Target, a PIN domain-containing protein from Candidatus Woesearchaeota archaeon: MNYFFDTYALIELIEGNEQYKKYFSETVITLRDNLAEMYYFLLKTYGEKKALFYCEKFSRIVVDFPLSAISKAMLFRYANKKKKLSYIDSFGYTYALEHDLAFVTGDRAFKGMKNVEIVR

Starting antibody Fv: VH: EVQLVESGGGLVQPGGSLRLSCAASGYNISEYTTNWVRQAPGKGLEWVGMINPGARYTRYNQKFKDRFTISVDKSKNTLYLQMNSLRAEDTAVYYCARRDSSGSDNAFDYWGQGTLVTVSS VL: DIQMTQSPSSLSASVGDRVTITCRASKTVYDFLAWYQQKPGKAPKLLIYSADKLHSGVPSRFSGSGSGTDFTLTISSLQPEDFATYYCQQNDLSPPTFGQGTKVEIK

A model of the two together, with the target as the first chain:
């Protein structure tokens, strides 16, 4: 069972959200850009020591987003422009869909989309 | 120089509501995380929740889910704890405490004096 | 939630004694641990952060040690103003959790 965590999911995991315990035994991946957003959030909220600590800890689950995948991600974002999805979420979701991963997010803009688990 | 002052505590009946205030001086509350911590009489310390206005981030102890809300008034440099559906077990001294994310590695470096909430018939 | 367990729950000691208080976490909190002192009717006061770092203005007779799950607060020579309740706190995962406290009383 393979999962893609967006930035919200990474943060909820760090914050000890009990709804995320079921993912501890599962394969979880994310993108470099999600890790960058997580770092910035932790820097603002918890300071540089904690931001660096968790960035290093999660570096092992980062996968590359290939250039060939940009067009699918941006077409998806354009088709859903009224939902005001971020570039990073569009990259993550379309990557997850392409690789038959469950996209784990707290963003209800993804409600009803294929391969989505909304966990808050 | 840094100071936190809680207010708004008092006697309230079960099922009632109360809003506590945490007035900060000597620093800008938007630059720090502020926590609410409570202590029942003769008991230990229990984290209630926190707000970081600059990061637009609020988090609660799930024990208080949907009953307590933390908010901020940046213009008054003041935080609030709105408590609803109060129960006898919510009787406690309520503190606000600043978290120092850089200088003290997220320890709570300044605390107010606390305000007592008594929930009783 | 990460449970923090302090030992002992209370102790009696004399001025000049060496006092040791322990704190155990239910899972690793790395070095994200603080110690607080609380006197009756007063708010807690920060003593130690990052497990072993002395907060500004705290007397050097206080020291902290440990990492992972096992932590110790030591008062090398107890003074009259040190009779209080001491709490450990983990601040790695939300919710931040406190130990149940250790009351240090005059013998």
């Amino acid at each position: 069972m393979n999962y893609f965590f967006d930035t919200y999911a990474l943060i909820e995991l760090i914050e000890g959200n009990e709804q995320y315990k079921k993912y501890f035994s599962e394969t979880v991946i994310t993108l470099r850009d999600n890790l960058a957003e997580m770092y910035y959030f932790l820097l603002k909220t918890y300071g540089e020591k904690k931001a660096l600590f968790y960035c290093e800890k999660f570096s092992r689950i980062v996968v590359d987003f290939p250039l060939s995948a940009i067009s699918k991600a941006m077409l998806f974002r354009y088709a859903n422009k009224k939902k005001k999805l971020s570039y990073i979420d569009s990259f993550g979701y379309t990557y997850a869909l392409e690789h038959d991963l469950a996209f784990v997010t707290g963003d209800r803009a993804f409600k009803g989309m294929k391969n989505v688990e909304i966990v808050r | 120089e840094v100071q936190l002052v809680e207010s708004g505590g008092g006697l309230v009946q079960p099922g009632g509501s109360l809003r506590l205030s945490c007035a900060a001086s000597g620093y800008n509350i938007s630059e720090y995380t502020t926590n609410w911590v409570r202590q029942a009489p003769g008991k230990g310390l229990e984290w209630v929740g926190m707000i970081n206005p600059g990061a637009r981030y609020t988090r609660y102890n799930q024990k208080f889910k949907d009953r307590f809300t933390i908010s901020v008034d940046k213009s008054k440099n003041t935080l609030y704890l709105q408590m609803n559906s109060l129960r006898a077990e919510d009787t406690a001294v309520y503190y606000c405490a600043r978290r120092d994310s850089s200088g003290s590695d997220n320890a709570f470096d300044y605390w107010g004096q606390g305000t007592l909430v008594t929930v009783s018939s | 939630d990460i449970q923090m367990t302090q030992s002992p729950s209370s102790l009696s000691a004399s001025v000049g004694d060496r006092v040791t208080i322990t704190c155990r976490a239910s899972k690793t909190v790395y070095d994200f641990l603080a110690w607080y002192q609380q006197k009756p009717g007063k708010a807690p006061k920060l003593l130690i952060y990052s497990a072993d770092k002395l907060h500004s203005g705290v007397p050097s007779r206080f020291s902290g040690s440990g990492s992972g799950t096992d932590f110790t607060l030591t008062i090398s020579s107890l003074q009259p103003e040190d009779f209080a309740t001491y709490y450990c706190q983990q601040n790695d995962l939300s919710p931040p959790t406190f130990g149940q406290g250790t009351k240090v009383e005059i013998k």

The site was mostly helical. Glu12 and Glu15 formed an acidic patch, while another stretch presented Lys44, Lys49, Lys50 and Lys57 among Phe41, Tyr46, Phe53 and Tyr54. Numbering runs sequentially along each chain; antibody residues are labelled heavy-chain or light-chain, and unlabelled residues are the target's. All structures and changes in binding were predicted, not measured.

## Candidate 1

Heavy-chain Ala55Glu + Tyr57His ranked better than the start and became the parent sequence. Heavy-chain Glu55 kept alanine's packing against Lys44 and added a salt bridge, a plausible source of the gain. Heavy-chain His57 retained the hydrogen bond to Glu15 and the contact with Phe41, though it no longer packed against Glu15 or Thr45. Heavy-chain Arg59 also gained a salt bridge to Glu15.

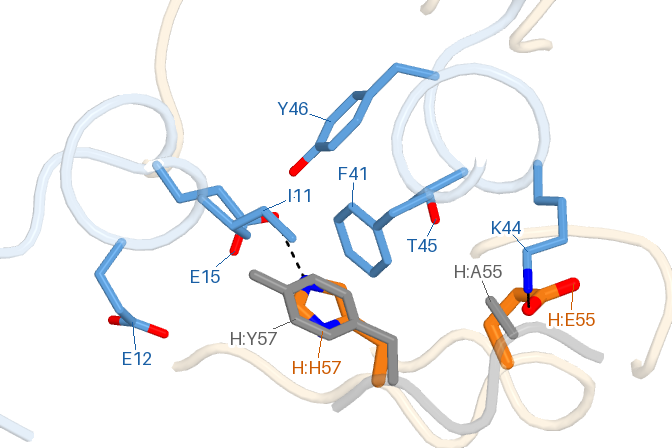
Heavy-chain Ala55Glu + Tyr57His near Glu15, Phe41 and Lys44, with old side chains gray, new ones orange and target residues blue. These views use one predicted model apiece and draw its polar contacts as dashes; the text goes by what most predictions agree on, which may be fewer bonds.

## Candidate 2

Heavy-chain Ile29Val + Asn106Asp was predicted to impair binding and was dropped. Heavy-chain position 29 had no stable target contact either way. Heavy-chain Asp106 exchanged packing and a backbone hydrogen bond at Tyr46 for a salt bridge to Lys49. Heavy-chain Asp105 lost its own bridge to that lysine, so the charge pair had only moved.

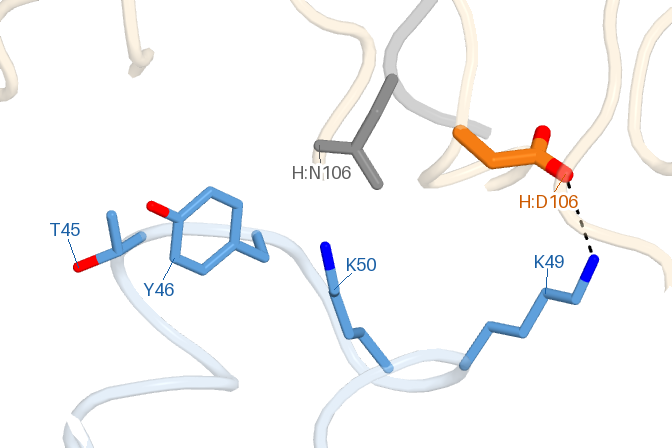
Heavy-chain Asn106Asp beside Tyr46, Lys49 and Lys50.

## Candidate 3

Heavy-chain Asn106Asp + light-chain Ser94Leu ranked better and was carried forward. In CDR-L3, where serine had only grazed the target, leucine packed against Glu15 and formed a backbone-to-backbone hydrogen bond with it. Heavy-chain Asp106 left Tyr46 to rest against Lys49. Since that mutation had also appeared in Candidate 2, the difference probably lay in adding the leucine, retaining heavy-chain Ile29, or both.

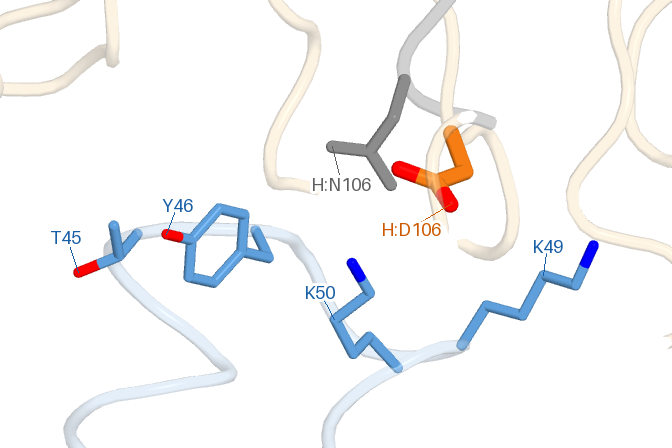
Heavy-chain Asn106Asp with Thr45, Tyr46, Lys49 and Lys50.

## Candidate 4

Light-chain Tyr30Lys + Leu94Arg ranked far worse, leaving the parent sequence in place. Light-chain Lys30 still lay against Phe53 but lost the hydrogen bond to Lys57, a residue of like charge. Light-chain Arg94, although opposite in charge to Glu15, gave up both the packing and the backbone bond there. New salt bridges from CDR-H3 to Lys49 and Lys50 evidently did not compensate.

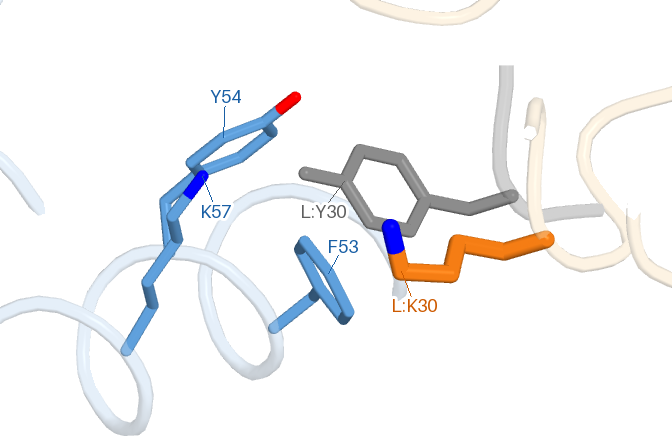
Light-chain Tyr30Lys near Phe53, Tyr54 and Lys57.

## Candidate 5

Heavy-chain Ser101Ala + light-chain Leu94Tyr was predicted to impair binding greatly and was discarded. Heavy-chain positions 101 and 52 both lost hydrogen bonds to the Lys44 backbone. Light-chain Tyr94 preserved the Glu15 contacts and added packing and a hydrogen bond with Tyr46. The contacts did not readily explain so large a decline.

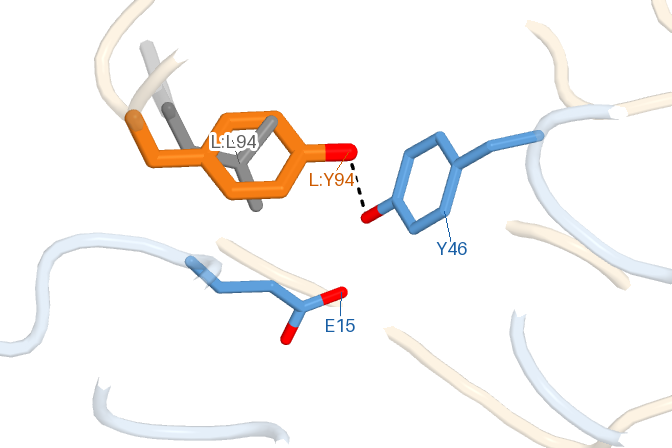
Light-chain Leu94Tyr beside Glu15 and Tyr46.

## Candidate 6

With heavy-chain Asn52Ile + Ser101Ile, the ranking was essentially unchanged and the parent sequence stayed. The isoleucines traded both hydrogen bonds to the Lys44 backbone for packing on Thr45 and Gly47, respectively. Heavy-chain Glu55 lost its salt bridge, and heavy-chain His57 its hydrogen bond. Nonpolar contact may have offset these losses. The two backbone bonds seemed dispensable, which cast suspicion on the tyrosine in Candidate 5.

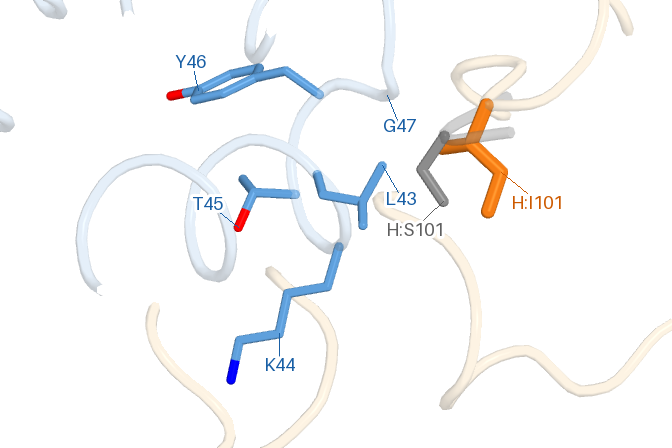
Heavy-chain Ser101Ile near Lys44, Thr45 and Gly47.

## Candidate 7

Heavy-chain Thr33Ala + Ser102Tyr ranked worse and was not kept. Heavy-chain Thr33 in CDR-H1 had hydrogen-bonded to the Thr45 backbone, which alanine, lacking a hydroxyl, could not do. Heavy-chain position 102 made no lasting contact as either residue. The missing bond was the likelier cause, although heavy-chain Asn52 gained one to Thr45.

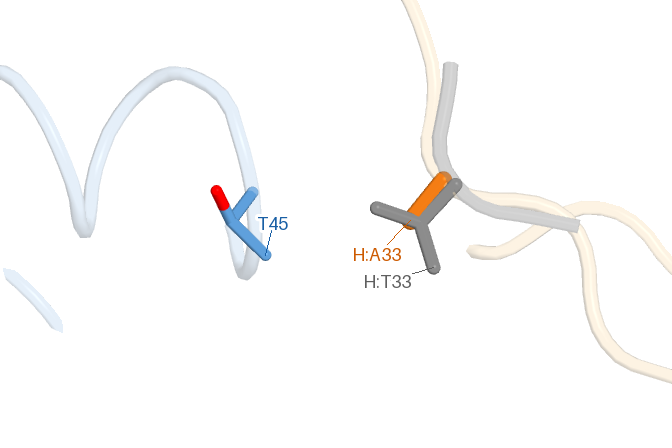
Heavy-chain Thr33Ala next to Thr45.

## Candidate 8

Predicted binding held about level with heavy-chain Met50Gln + light-chain Tyr30Ser, and neither mutation was adopted. Heavy-chain Gln50 replaced methionine's packing on Tyr46 with a hydrogen bond. Light-chain Ser30 kept contact with Phe53 but lost the bond to Lys57. Either both changes were tolerated or their effects cancelled.

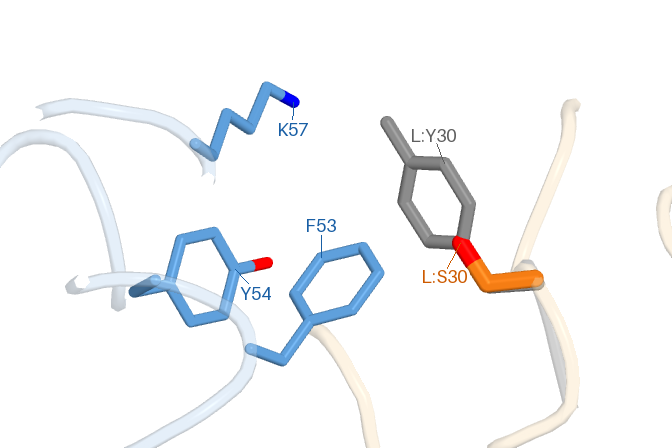
Light-chain Tyr30Ser facing Phe53 and Lys57.

## Candidate 9

Heavy-chain Asn52His + light-chain Asn91His was predicted to improve binding and became the parent sequence. Heavy-chain His52 kept the hydrogen bond to the Lys44 backbone while packing on Thr45, combining what asparagine and isoleucine had offered separately. Light-chain His91 preserved its backbone bond to Lys50.

In CDR-H3, heavy-chain Ser104 gained backbone bonds with Glu48 and Lys49, heavy-chain Asp105 recovered its salt bridge to Lys49, and heavy-chain Arg99 no longer sat near the like charge of Lys50. This better fit may have mattered, but neither histidine could be credited alone.

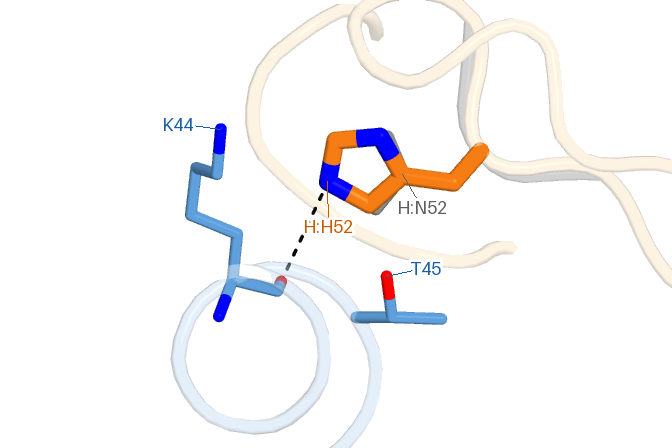
Heavy-chain Asn52His against Lys44 and Thr45.

## Candidate 10

Heavy-chain Arg99His + light-chain Phe32Gln ranked far worse and was rejected. Heavy-chain His99 gained packing on Tyr46 and a bond to the Thr45 backbone, where arginine had made little contact. However, light-chain Phe32 had lain against Lys49, Lys50 and Phe53, and glutamine scarcely reached the lysines. Light-chain Asp92 also lost its bond to Lys50. An aromatic face suits the hydrocarbon stems of lysines, so its removal was the likely cost.

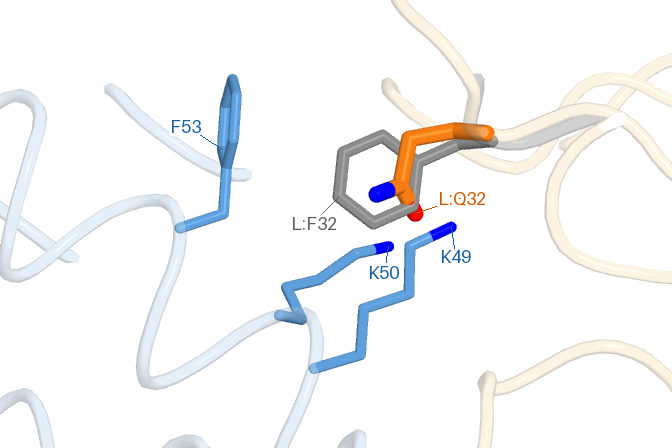
Light-chain Phe32Gln near Lys49, Lys50 and Phe53.

## Candidate 11

Heavy-chain Asp105Tyr + light-chain Ser50Met was predicted to impair binding, so the parent sequence remained. Heavy-chain Tyr105 lost the salt bridge and packing at Lys49, and light-chain Met50 replaced a hydrogen bond to that lysine with packing. Light-chain Asp31 and Phe32 lost their Lys49 contacts too. Depriving this positive charge of polar partners probably explained the decline.

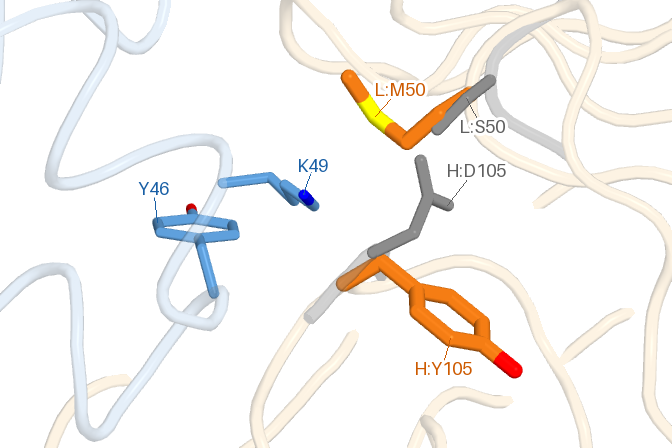
Heavy-chain Asp105Tyr + light-chain Ser50Met around Tyr46 and Lys49.

## Candidate 12

Heavy-chain Met50Val + light-chain Tyr30Val ranked worse and was set aside. Light-chain Val30, like serine earlier, contacted Phe53 without bonding to Lys57. Heavy-chain Val50 lost Tyr46 altogether, whereas the longer methionine and glutamine had both reached it. Side-chain length there was a plausible explanation.

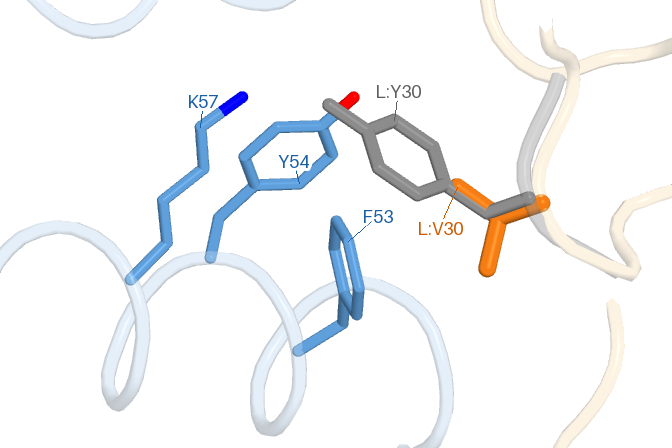
Light-chain Tyr30Val beside Phe53 and Lys57.

## Candidate 13

A large predicted impairment of binding followed heavy-chain Ser104Pro + light-chain Leu94Tyr, and neither was retained. Proline, which has no backbone NH, kept the bond with Lys49 but lost the one with Glu48. Light-chain Tyr94 again engaged Tyr46, this time losing its backbone bond to Glu15. Both candidates carrying this tyrosine had fallen sharply, suggesting that the position poorly tolerated its bulk.

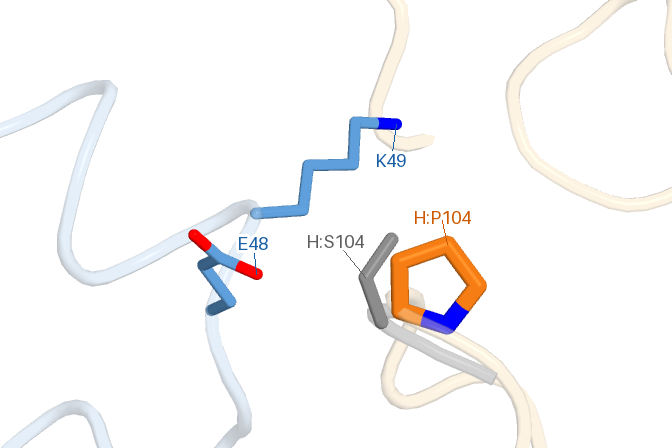
Heavy-chain Ser104Pro alongside Glu48 and Lys49.

## Candidate 14

Heavy-chain Arg99Leu + light-chain Leu93Phe ranked worse and was not adopted. Both replaced marginal contacts with packing: heavy-chain Leu99 on Tyr46, and light-chain Phe93 on Ile14 and Gly16. Meanwhile, heavy-chain Ser104 lost both backbone bonds and heavy-chain Asp105 lost its salt bridge. These losses apparently outweighed the added packing.

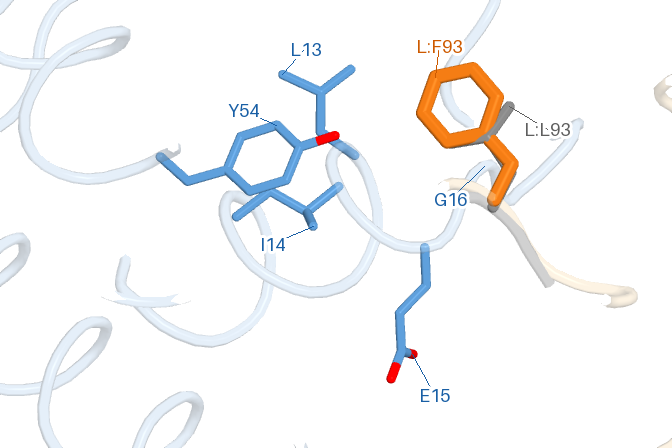
Light-chain Leu93Phe near Ile14, Glu15 and Gly16.

## The final design

Candidate 9 was the best overall and ranked far better than the start, with a confidently predicted interface. It carried heavy-chain Asn52His + Ala55Glu + Tyr57His + Asn106Asp and light-chain Asn91His + Ser94Leu.

Final sequence: VH: EVQLVESGGGLVQPGGSLRLSCAASGYNISEYTTNWVRQAPGKGLEWVGMIHPGERHTRYNQKFKDRFTISVDKSKNTLYLQMNSLRAEDTAVYYCARRDSSGSDDAFDYWGQGTLVTVSS VL: DIQMTQSPSSLSASVGDRVTITCRASKTVYDFLAWYQQKPGKAPKLLIYSADKLHSGVPSRFSGSGSGTDFTLTISSLQPEDFATYYCQQHDLLPPTFGQGTKVEIK

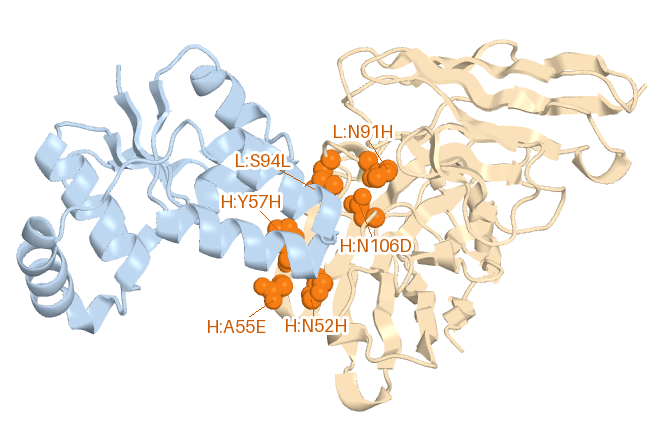
The final complex, with the target pale blue, the antibody pale orange and side chains that differ from the start as orange spheres.

## What the target wanted

The predictions favored acidic partners for the lysines: heavy-chain Glu55 for Lys44, heavy-chain Asp105 and light-chain Asp31 for Lys49, and heavy-chain Asp106 for Lys50. Light-chain Ser50 added a polar contact to Lys49, and light-chain Phe32 supplied an aromatic face across both Lys49 and Lys50 and onto Phe53.

At the acidic patch, the favored arrangement paired heavy-chain Arg59 with Glu12 and Glu15, and placed heavy-chain His57 and light-chain Leu94 against Glu15. Heavy-chain Thr33, His52 and Ser104 hydrogen-bonded to the target backbone between Lys44 and Lys49, while heavy-chain position 50 appeared to need enough length to reach Tyr46.

The predictions disfavored candidates with arginine or tyrosine at light-chain position 94, glutamine in place of light-chain Phe32, proline at heavy-chain position 104, or fewer polar partners for Lys49. Because mutations came in pairs, these individual preferences remained inferences.